# Swapping residues in a nanobody against a Clp protease subunit

The target is the ATP-binding subunit of an ATP-dependent Clp protease from Gammaproteobacteria.

Target sequence, possibly a single domain: MKTVLIIKGLRQKYEAHHDVRYTNKAIQAAVDLSVKYITDRHLPDKAIDVIDEAGAKTRLIAPSKRKKTINVSDIESVVAKIARIPEKNGF

Starting nanobody, numbered sequentially like the target: QVQLQESGGGLVQAGGSLRLSCAASGSISTALFTGWYRQAPGKLRELVAAILDTGRTLYADSVKGRFTISRDNAKNTVYLQMNSLKAEDTAVYYCNALYFLRGTFTWYWGQGTQVTVSS

The predicted pose of the binder on its target:
């Protein structure tokens, strides 16, 4: 079963809630990186939670500077935080 | 808060059928995602079937053509119809659901029901 298909089915709900758009590459990265680096959780939950967190982080930015598109680098930042990997060593 | 309860597990001969139920204390029609998972001893939990709020269904390759997920909104219940059961289907089966409530996406889990397939 492909977690990407599950996320695509939920995508519009998360986009509407967080007022963002996710690139297809960001969605694939959420699956791939959560599999590789988030070992204390399971699919599909962990990849969906990464998507949620990435969208939620935009609300911490002033509205005038808030980006509307979540890309692979945003996903990498979230996964690094969850997996407790120092961001300077990143992905 | 939503509570989920699985039922319908039991002992069945290979080739037989079983229907599992996942009853929700809240409206199941508002669940964004409901999934059936299984975990055999010594193995990782795996998703076997899912149904989205749109009604779209998804299946693991190992169960396609044998298992069917469905939803009855009037009964607040999601079902897993399991046909042509095999010994490798023996596991504890769990349901979960994803809700968007009060600005938050929240996962709820049932406690599991045992399915045992004898040869």
């Amino acid at each position: 079963m492909k977690t990407v298909l599950i996320i695509k089915g939920l995508r519009q709900k998360y986009e509407a809630h967080h007022d963002v758009r996710y690139t297809n590459k960001a969605i694939q990265a959420a699956v791939d990186l959560s599999v590789k680096y988030i070992t204390d959780r399971h699919l599909p939950d962990k990849a969906i939670d990464v998507i949620d967190e990435a969208g939620a982080k935009t609300r911490l930015i002033a509205p005038s500077k808030r980006k509307k598109t979540i890309n692979v680098s945003d996903i990498e930042s979230v996964v690094a935080k969850i997996a407790r990997i120092p961001e300077k060593n990143g992905f | 808060q939503v509570q989920l309860q699985e039922s319908g597990g039991g002992l069945v001969q290979a080739g037989g059928s079983l229907r599992l139920s996942c009853a929700a204390s809240g409206s199941i029609s508002t669940a964004l995602f409901t999934g059936w998972y299984r975990q055999a001893p010594g193995k990782l939990r795996e998703l076997v079937a899912a149904i989205l709020d749109t009604g779209r269904t998804l299946y693991a390759d190992s169960v396609k053509g044998r298992f069917t997920i469905s939803r009855d909104n009037a009964k607040n219940t999601v079902y897993l119809q399991m046909n042509s059961l095999k010994a490798e289907d023996t596991a504890v089966y769990y349901c979960n659901a994803l809700y968007f409530l009060r600005g938050t996406f929240t996962w709820y889990w049932g406690q599991g029901t045992q399915v045992t397939v004898s040869s």

Every structure and binding outcome here is a computer prediction, not a measurement.

## L32M

Problem: Would L32M help or hurt the interaction with the target?

Solution: Neither, really; predicted binding is about the same. In CDR1, Leu32 rests against target Lys13. The longer methionine also reaches target Leu10, to no evident benefit. The starting design remains the incumbent.

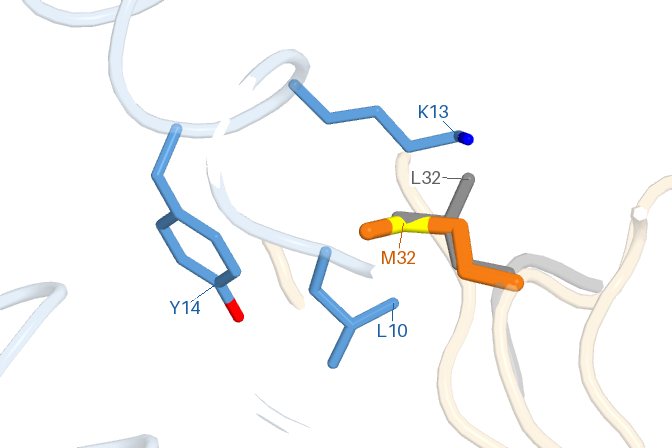
L32M near target Leu10, Lys13 and Tyr14, with the old side chain gray, the new one orange and target residues blue. Only one of the repeated predictions is pictured each time, with dashes for its possible hydrogen bonds; the text goes by what most predictions agree on, which may be fewer bonds.

## L32M/A50T/F105L

Problem: Should we worry that L32M/A50T/F105L might wreck binding?

Solution: Yes, predicted binding worsens sharply, and the variant cannot be placed reliably. Ala50 in CDR2 has no consistent partner, whereas Phe105 in CDR3 lies against target Lys13, Tyr14 and His17. Since L32M is harmless alone, suspicion falls on the other two swaps. The incumbent stays.

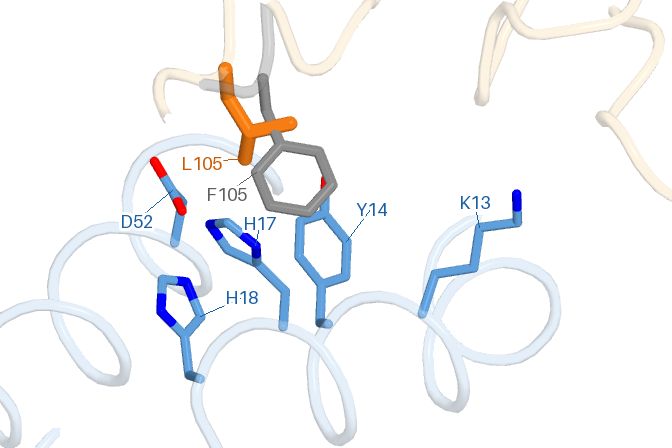
F105L beside target Lys13, Tyr14 and His17.

## L52F/Y59G/L98R

Problem: Suppose we introduce L52F/Y59G/L98R. What happens to binding?

Solution: Predicted binding plummets, leaving no dependable model of the complex. In CDR2, Leu52 sits against target Gly9 and Tyr59 grazes Met1. In CDR3, Leu98 brushes target Leu10, Tyr14 and Ile48. A bulky ring at 52 or a charge at 98 could be responsible, but neither is isolated. The incumbent stays.

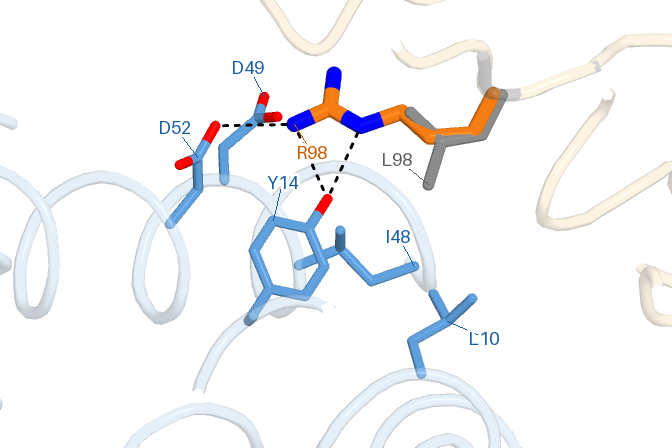
L98R near target Leu10, Tyr14 and Ile48.

## F105M

Problem: Would you expect F105M to help this binder engage the target?

Solution: No, it should greatly hinder engagement, and no convincing binding arrangement emerges. Methionine is hydrophobic but flexible, so it may be a poor substitute for a flat ring against target Lys13, Tyr14 and His17. Phe105 is retained.

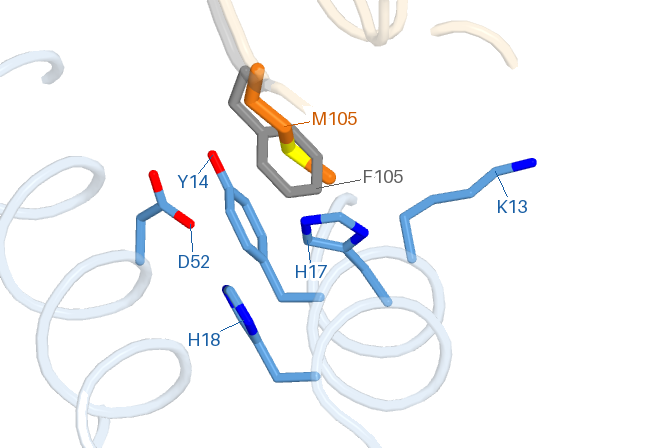
F105M beside target Lys13, Tyr14 and His17.

## D53Q/L58I/W107D

Problem: Would you keep the D53Q/L58I/W107D variant or drop it?

Solution: Drop it; predicted binding suffers badly, and its position on the target is uncertain. In CDR2, the swaps remove Asp53's salt bridge to target Lys13 and reshape Leu58, which touches target Met1, Leu5 and Ile6. In CDR3, Trp107 covers target Asp45 and Ile48 and hydrogen-bonds to Asp49. Aspartate could repel those acids, though any of the swaps may contribute.

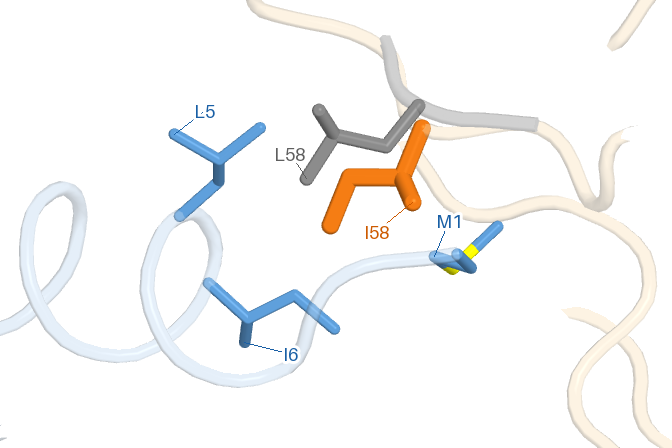
L58I near target Met1, Leu5 and Ile6, with the variant overlaid on the earlier design's pose.

## L98V/W107F

Problem: Would L98V/W107F help or hurt the interaction?

Solution: It is predicted to hurt severely, with no trustworthy complex. Valine shortens a side chain that only skims the target, while phenylalanine lacks the indole NH that Trp107 offers target Asp49. That bond may matter, but the two effects cannot be separated. The incumbent stays.

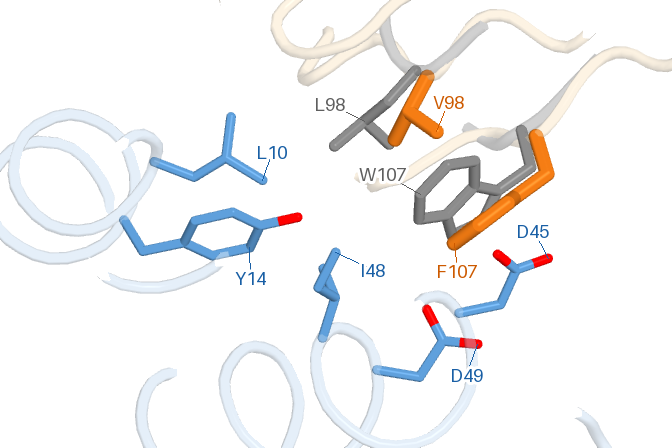
L98V/W107F near target Tyr14, Asp45, Ile48 and Asp49, overlaid on the earlier design's pose.

## F100L

Problem: Should we worry that F100L might wreck binding?

Solution: No, it should enhance it greatly. In CDR3, Phe100 presses against target His17, which leucine only grazes. Elsewhere, binder Phe105 gains contact with target Asp52, and binder Leu58 loses target Ile6. The smaller side chain may let the loop settle better, though the contacts hardly explain so large a gain. This variant becomes the incumbent.

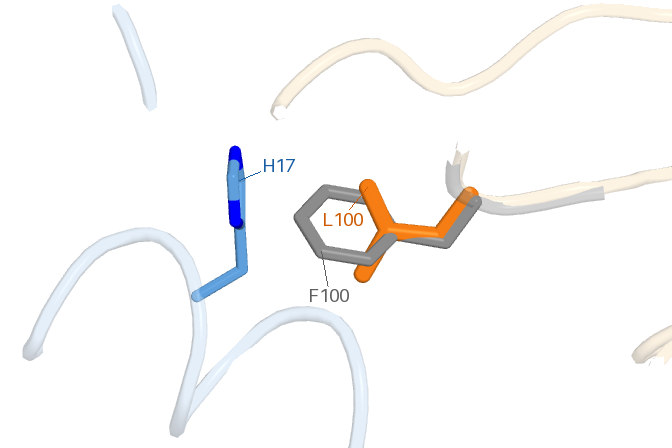
F100L beside target His17.

## F33A

Problem: Suppose we introduce F33A. What happens to binding?

Solution: Predicted binding drops steeply. In CDR1, Phe33 spans target Ile6 and Pro44, whereas alanine touches only Leu10. Binder Leu47 shifts from target Met1 and Pro44 to Lys2 and Ile6, and binder Ala50 also meets Ile6. Framework Tyr37 loses a hydrogen bond to target Asp45. The ring seems to hold this region in register, and it stays.

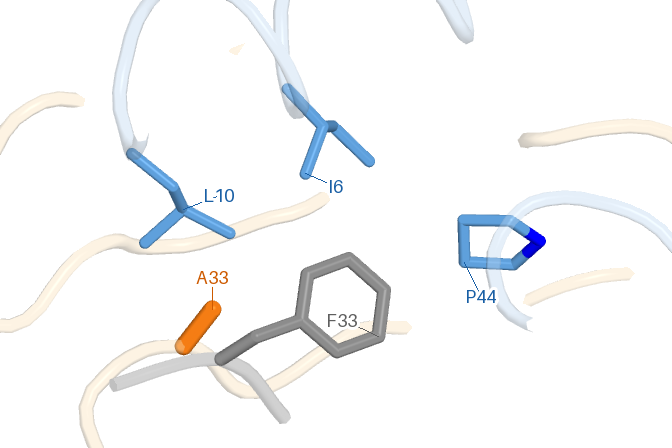
F33A among target Ile6, Leu10 and Pro44.

## F105W

Problem: Would you expect F105W to help the binder engage the target?

Solution: No, it should hinder engagement considerably. Tryptophan meets target Tyr14, His17 and Asp52 just as phenylalanine does, and binder Leu58 regains target Ile6, so the contacts do not explain the loss. With methionine also faring poorly, the site may need phenylalanine's particular size and shape. The incumbent stays.

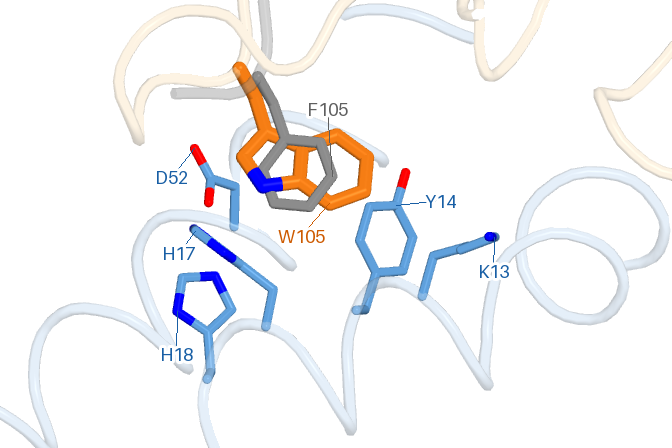
F105W beside target Tyr14, His17 and Asp52.

## L52N

Problem: Would you keep the L52N variant or drop it?

Solution: Drop it; predicted binding suffers heavily, and the complex is no longer modelled with confidence. Leu52 lies over target Gly9, where the absence of a side chain leaves room on the helix. Asparagine is similar in size but polar, and probably suits that spot between target Ile6 and Leu10 poorly.

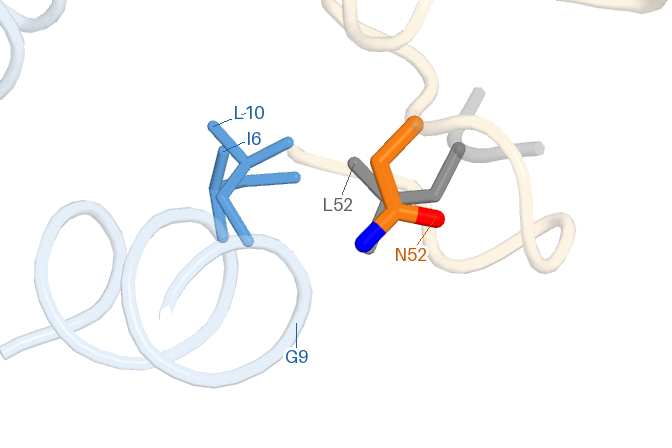
L52N near target Ile6, Gly9 and Leu10.

## W107K

Problem: Would W107K help or hurt the interaction?

Solution: It is predicted to hurt badly, with no reliable placement on the target. Lysine might seem a natural partner for target Asp45 and Asp49, but it lacks the broad ring that also covers Ile48. Opposite charge apparently cannot replace tryptophan's combination of surface and hydrogen bond. Trp107 stays.

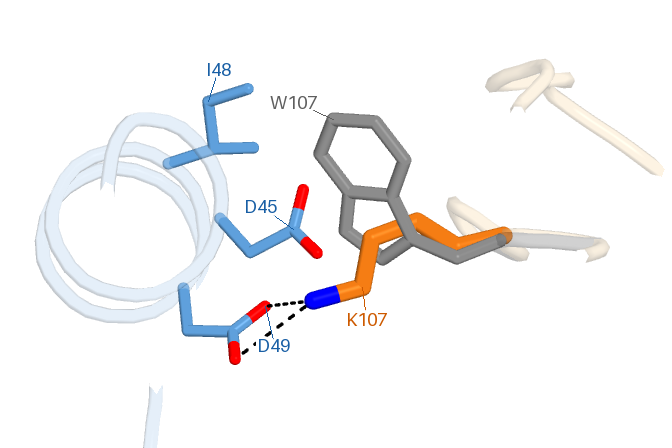
W107K beside target Asp45, Ile48 and Asp49.

## G103Q

Problem: Should we worry that G103Q might wreck binding?

Solution: No, it seems to leave predicted binding alone. Gly103 in CDR3 hydrogen-bonds to target His17 through its backbone, which glutamine can do equally well. The new side chain also leans on His17, without a clear reward. The incumbent is unchanged.

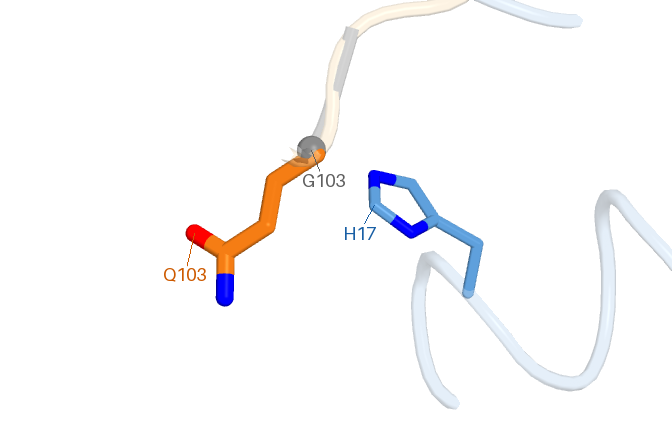
G103Q beside target His17.

## T30G/R56M

Problem: Suppose we introduce T30G/R56M. What happens to binding?

Solution: Predicted binding increases. Position 30 in CDR1 has no consistent target contact before or after. In CDR2, Arg56 grazes target Leu5, and methionine lightly touches both Leu5 and Ile6, while binder Leu47 loses target Pro44. An uncharged chain plausibly suits those hydrophobic residues, although glycine could also help by altering its loop. Both swaps enter the incumbent.

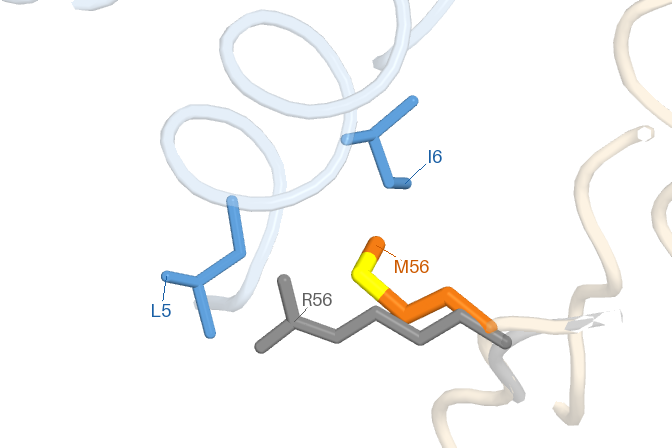
R56M near target Leu5 and Ile6.

## L58V/Y59G/T104A

Problem: Would you expect L58V/Y59G/T104A to help the binder engage the target?

Solution: Yes, it should help. Val58 touches target Lys2 and Ile6, where leucine touched Leu5 and Ile6. Gly59 makes a backbone hydrogen bond to target Lys2, which tyrosine only brushed. Position 104 in CDR3 has no steady partner either way.

Binder Tyr37, Leu47 and Leu100 also gain packing against target His42, Pro44 and His17, respectively, while binder Leu52 loses target Leu10. Smaller CDR2 side chains may allow a closer fit, but no swap earns the credit alone. All three join the incumbent.

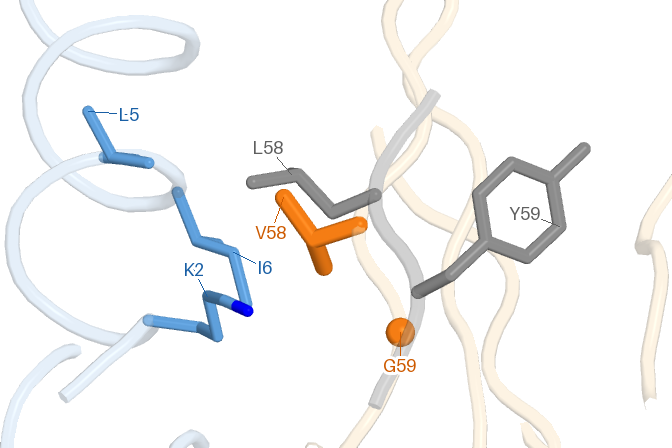
L58V/Y59G near target Lys2, Leu5 and Ile6.

## L100Y

Problem: Would you keep the L100Y variant or drop it?

Solution: Drop it; predicted binding suffers. Tyrosine keeps leucine's contact with target His17 and adds a hydrogen bond to it. However, binder Gly103 and Gly59 lose their backbone bonds to target His17 and Lys2, and binder Tyr37 loses target His42. As with phenylalanine, a ring here seems to compromise the wider fit.

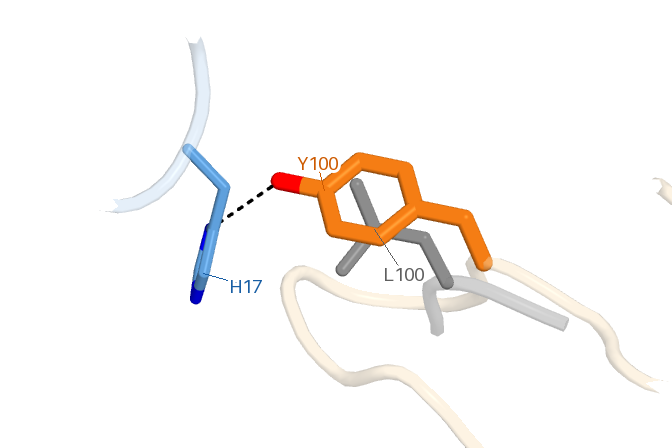
L100Y beside target His17.

## G59S

Problem: Would G59S help or hurt the interaction?

Solution: Neither, really; predicted binding holds about level. Serine only skims target Lys2, giving up glycine's backbone hydrogen bond. That bond therefore looks dispensable, at least with a small residue here. The incumbent keeps Gly59.

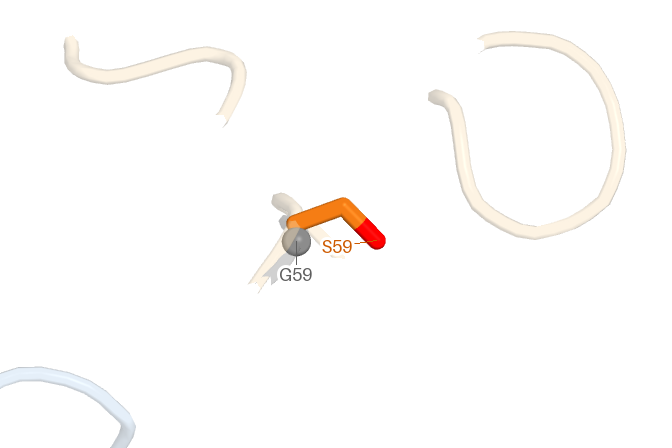
G59S, with no target residue close enough to be drawn.

## A50L/L52I/L100R

Problem: Should we worry that A50L/L52I/L100R might wreck binding?

Solution: Yes, predicted binding worsens drastically, and no credible arrangement is found. The swaps enlarge Ala50, which has no steady contact, move the branch point of the side chain over target Gly9, and put a long charged residue by target His17. Any of these could spoil the fit. The incumbent stays.

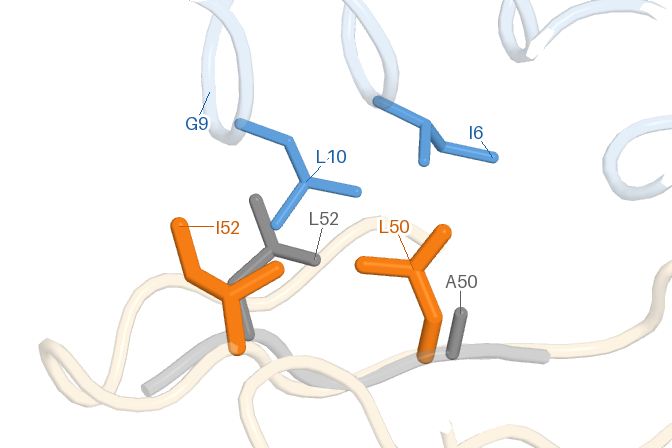
A50L/L52I near target Ile6, Gly9 and Leu10.

## L32D/M56R/G59Y

Problem: Suppose we introduce L32D/M56R/G59Y. What happens to binding?

Solution: Predicted binding decreases sharply. Asp32 keeps leucine's contact with target Lys13 and adds a salt bridge, but the two reversions loosen contact with target Leu5 and Lys2. Framework Tyr37 and Trp109 both lose target His42, although binder Leu52 regains target Leu10. The new charge pair does not offset the losses, whichever swap causes them. The incumbent stays.

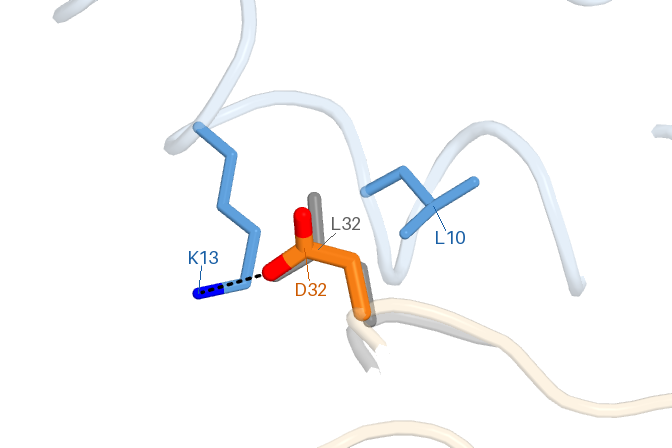
L32D near target Leu10 and Lys13.

## F33M/N96T

Problem: Would you expect F33M/N96T to help the binder engage the target?

Solution: No, it should hinder engagement substantially. Met33 keeps target Ile6 but loses Pro44, and threonine gives up the hydrogen bond from Asn96 in CDR3 to target Asp45. Binder Gly59 also loses its bond to target Lys2. Losing Pro44 echoes F33A, though either swap may be costly. The incumbent stays.

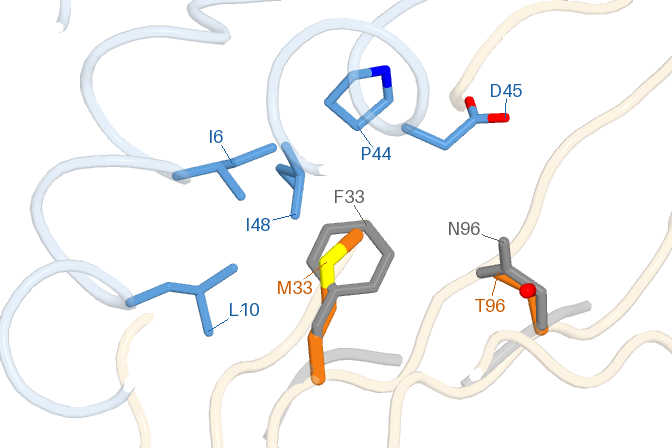
F33M/N96T near target Ile6, Pro44 and Asp45.

## The resulting design

The best design carries T30G/R56M/L58V/Y59G/F100L/T104A. It has a confidently modelled interface and is predicted to bind far better than the start.

Its sequence: QVQLQESGGGLVQAGGSLRLSCAASGSISGALFTGWYRQAPGKLRELVAAILDTGMTVGADSVKGRFTISRDNAKNTVYLQMNSLKAEDTAVYYCNALYLLRGAFTWYWGQGTQVTVSS

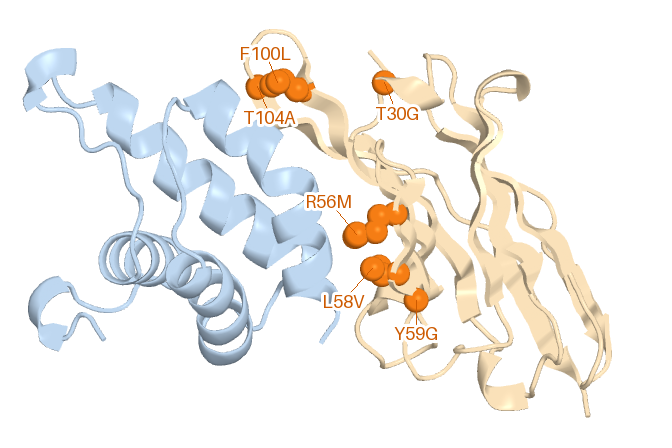
The final complex, with the target pale blue, the binder pale orange and side chains that differ from the start as orange spheres.

## What this target wants from a binder

The predictions favor three aromatic anchors on the binder: Phe33 across target Ile6 and Pro44, Phe105 against target Lys13, Tyr14, His17 and Asp52, and Trp107 over target Asp45 and Ile48 with a hydrogen bond to Asp49. They also favor nonpolar Leu52 over target Gly9, and leucine rather than a ring at 100, beside target His17.

Near target Lys2, Leu5 and Ile6, the favored set is uncharged Met56, compact Val58 and a small residue at 59, though those gains come from combined swaps. The modelled interface also includes salt bridges from binder Asp53 and Asp61 to target Lys13 and Lys2, hydrogen bonds from binder Tyr37 and Asn96 to target Asp45, and framework packing around target His42 and Pro44.

Binder positions 32 and 103 tolerate methionine and glutamine, respectively. The predictions argue against replacing the anchors, making position 52 polar, or adding a hydrogen bond or salt bridge at the expense of the surrounding fit.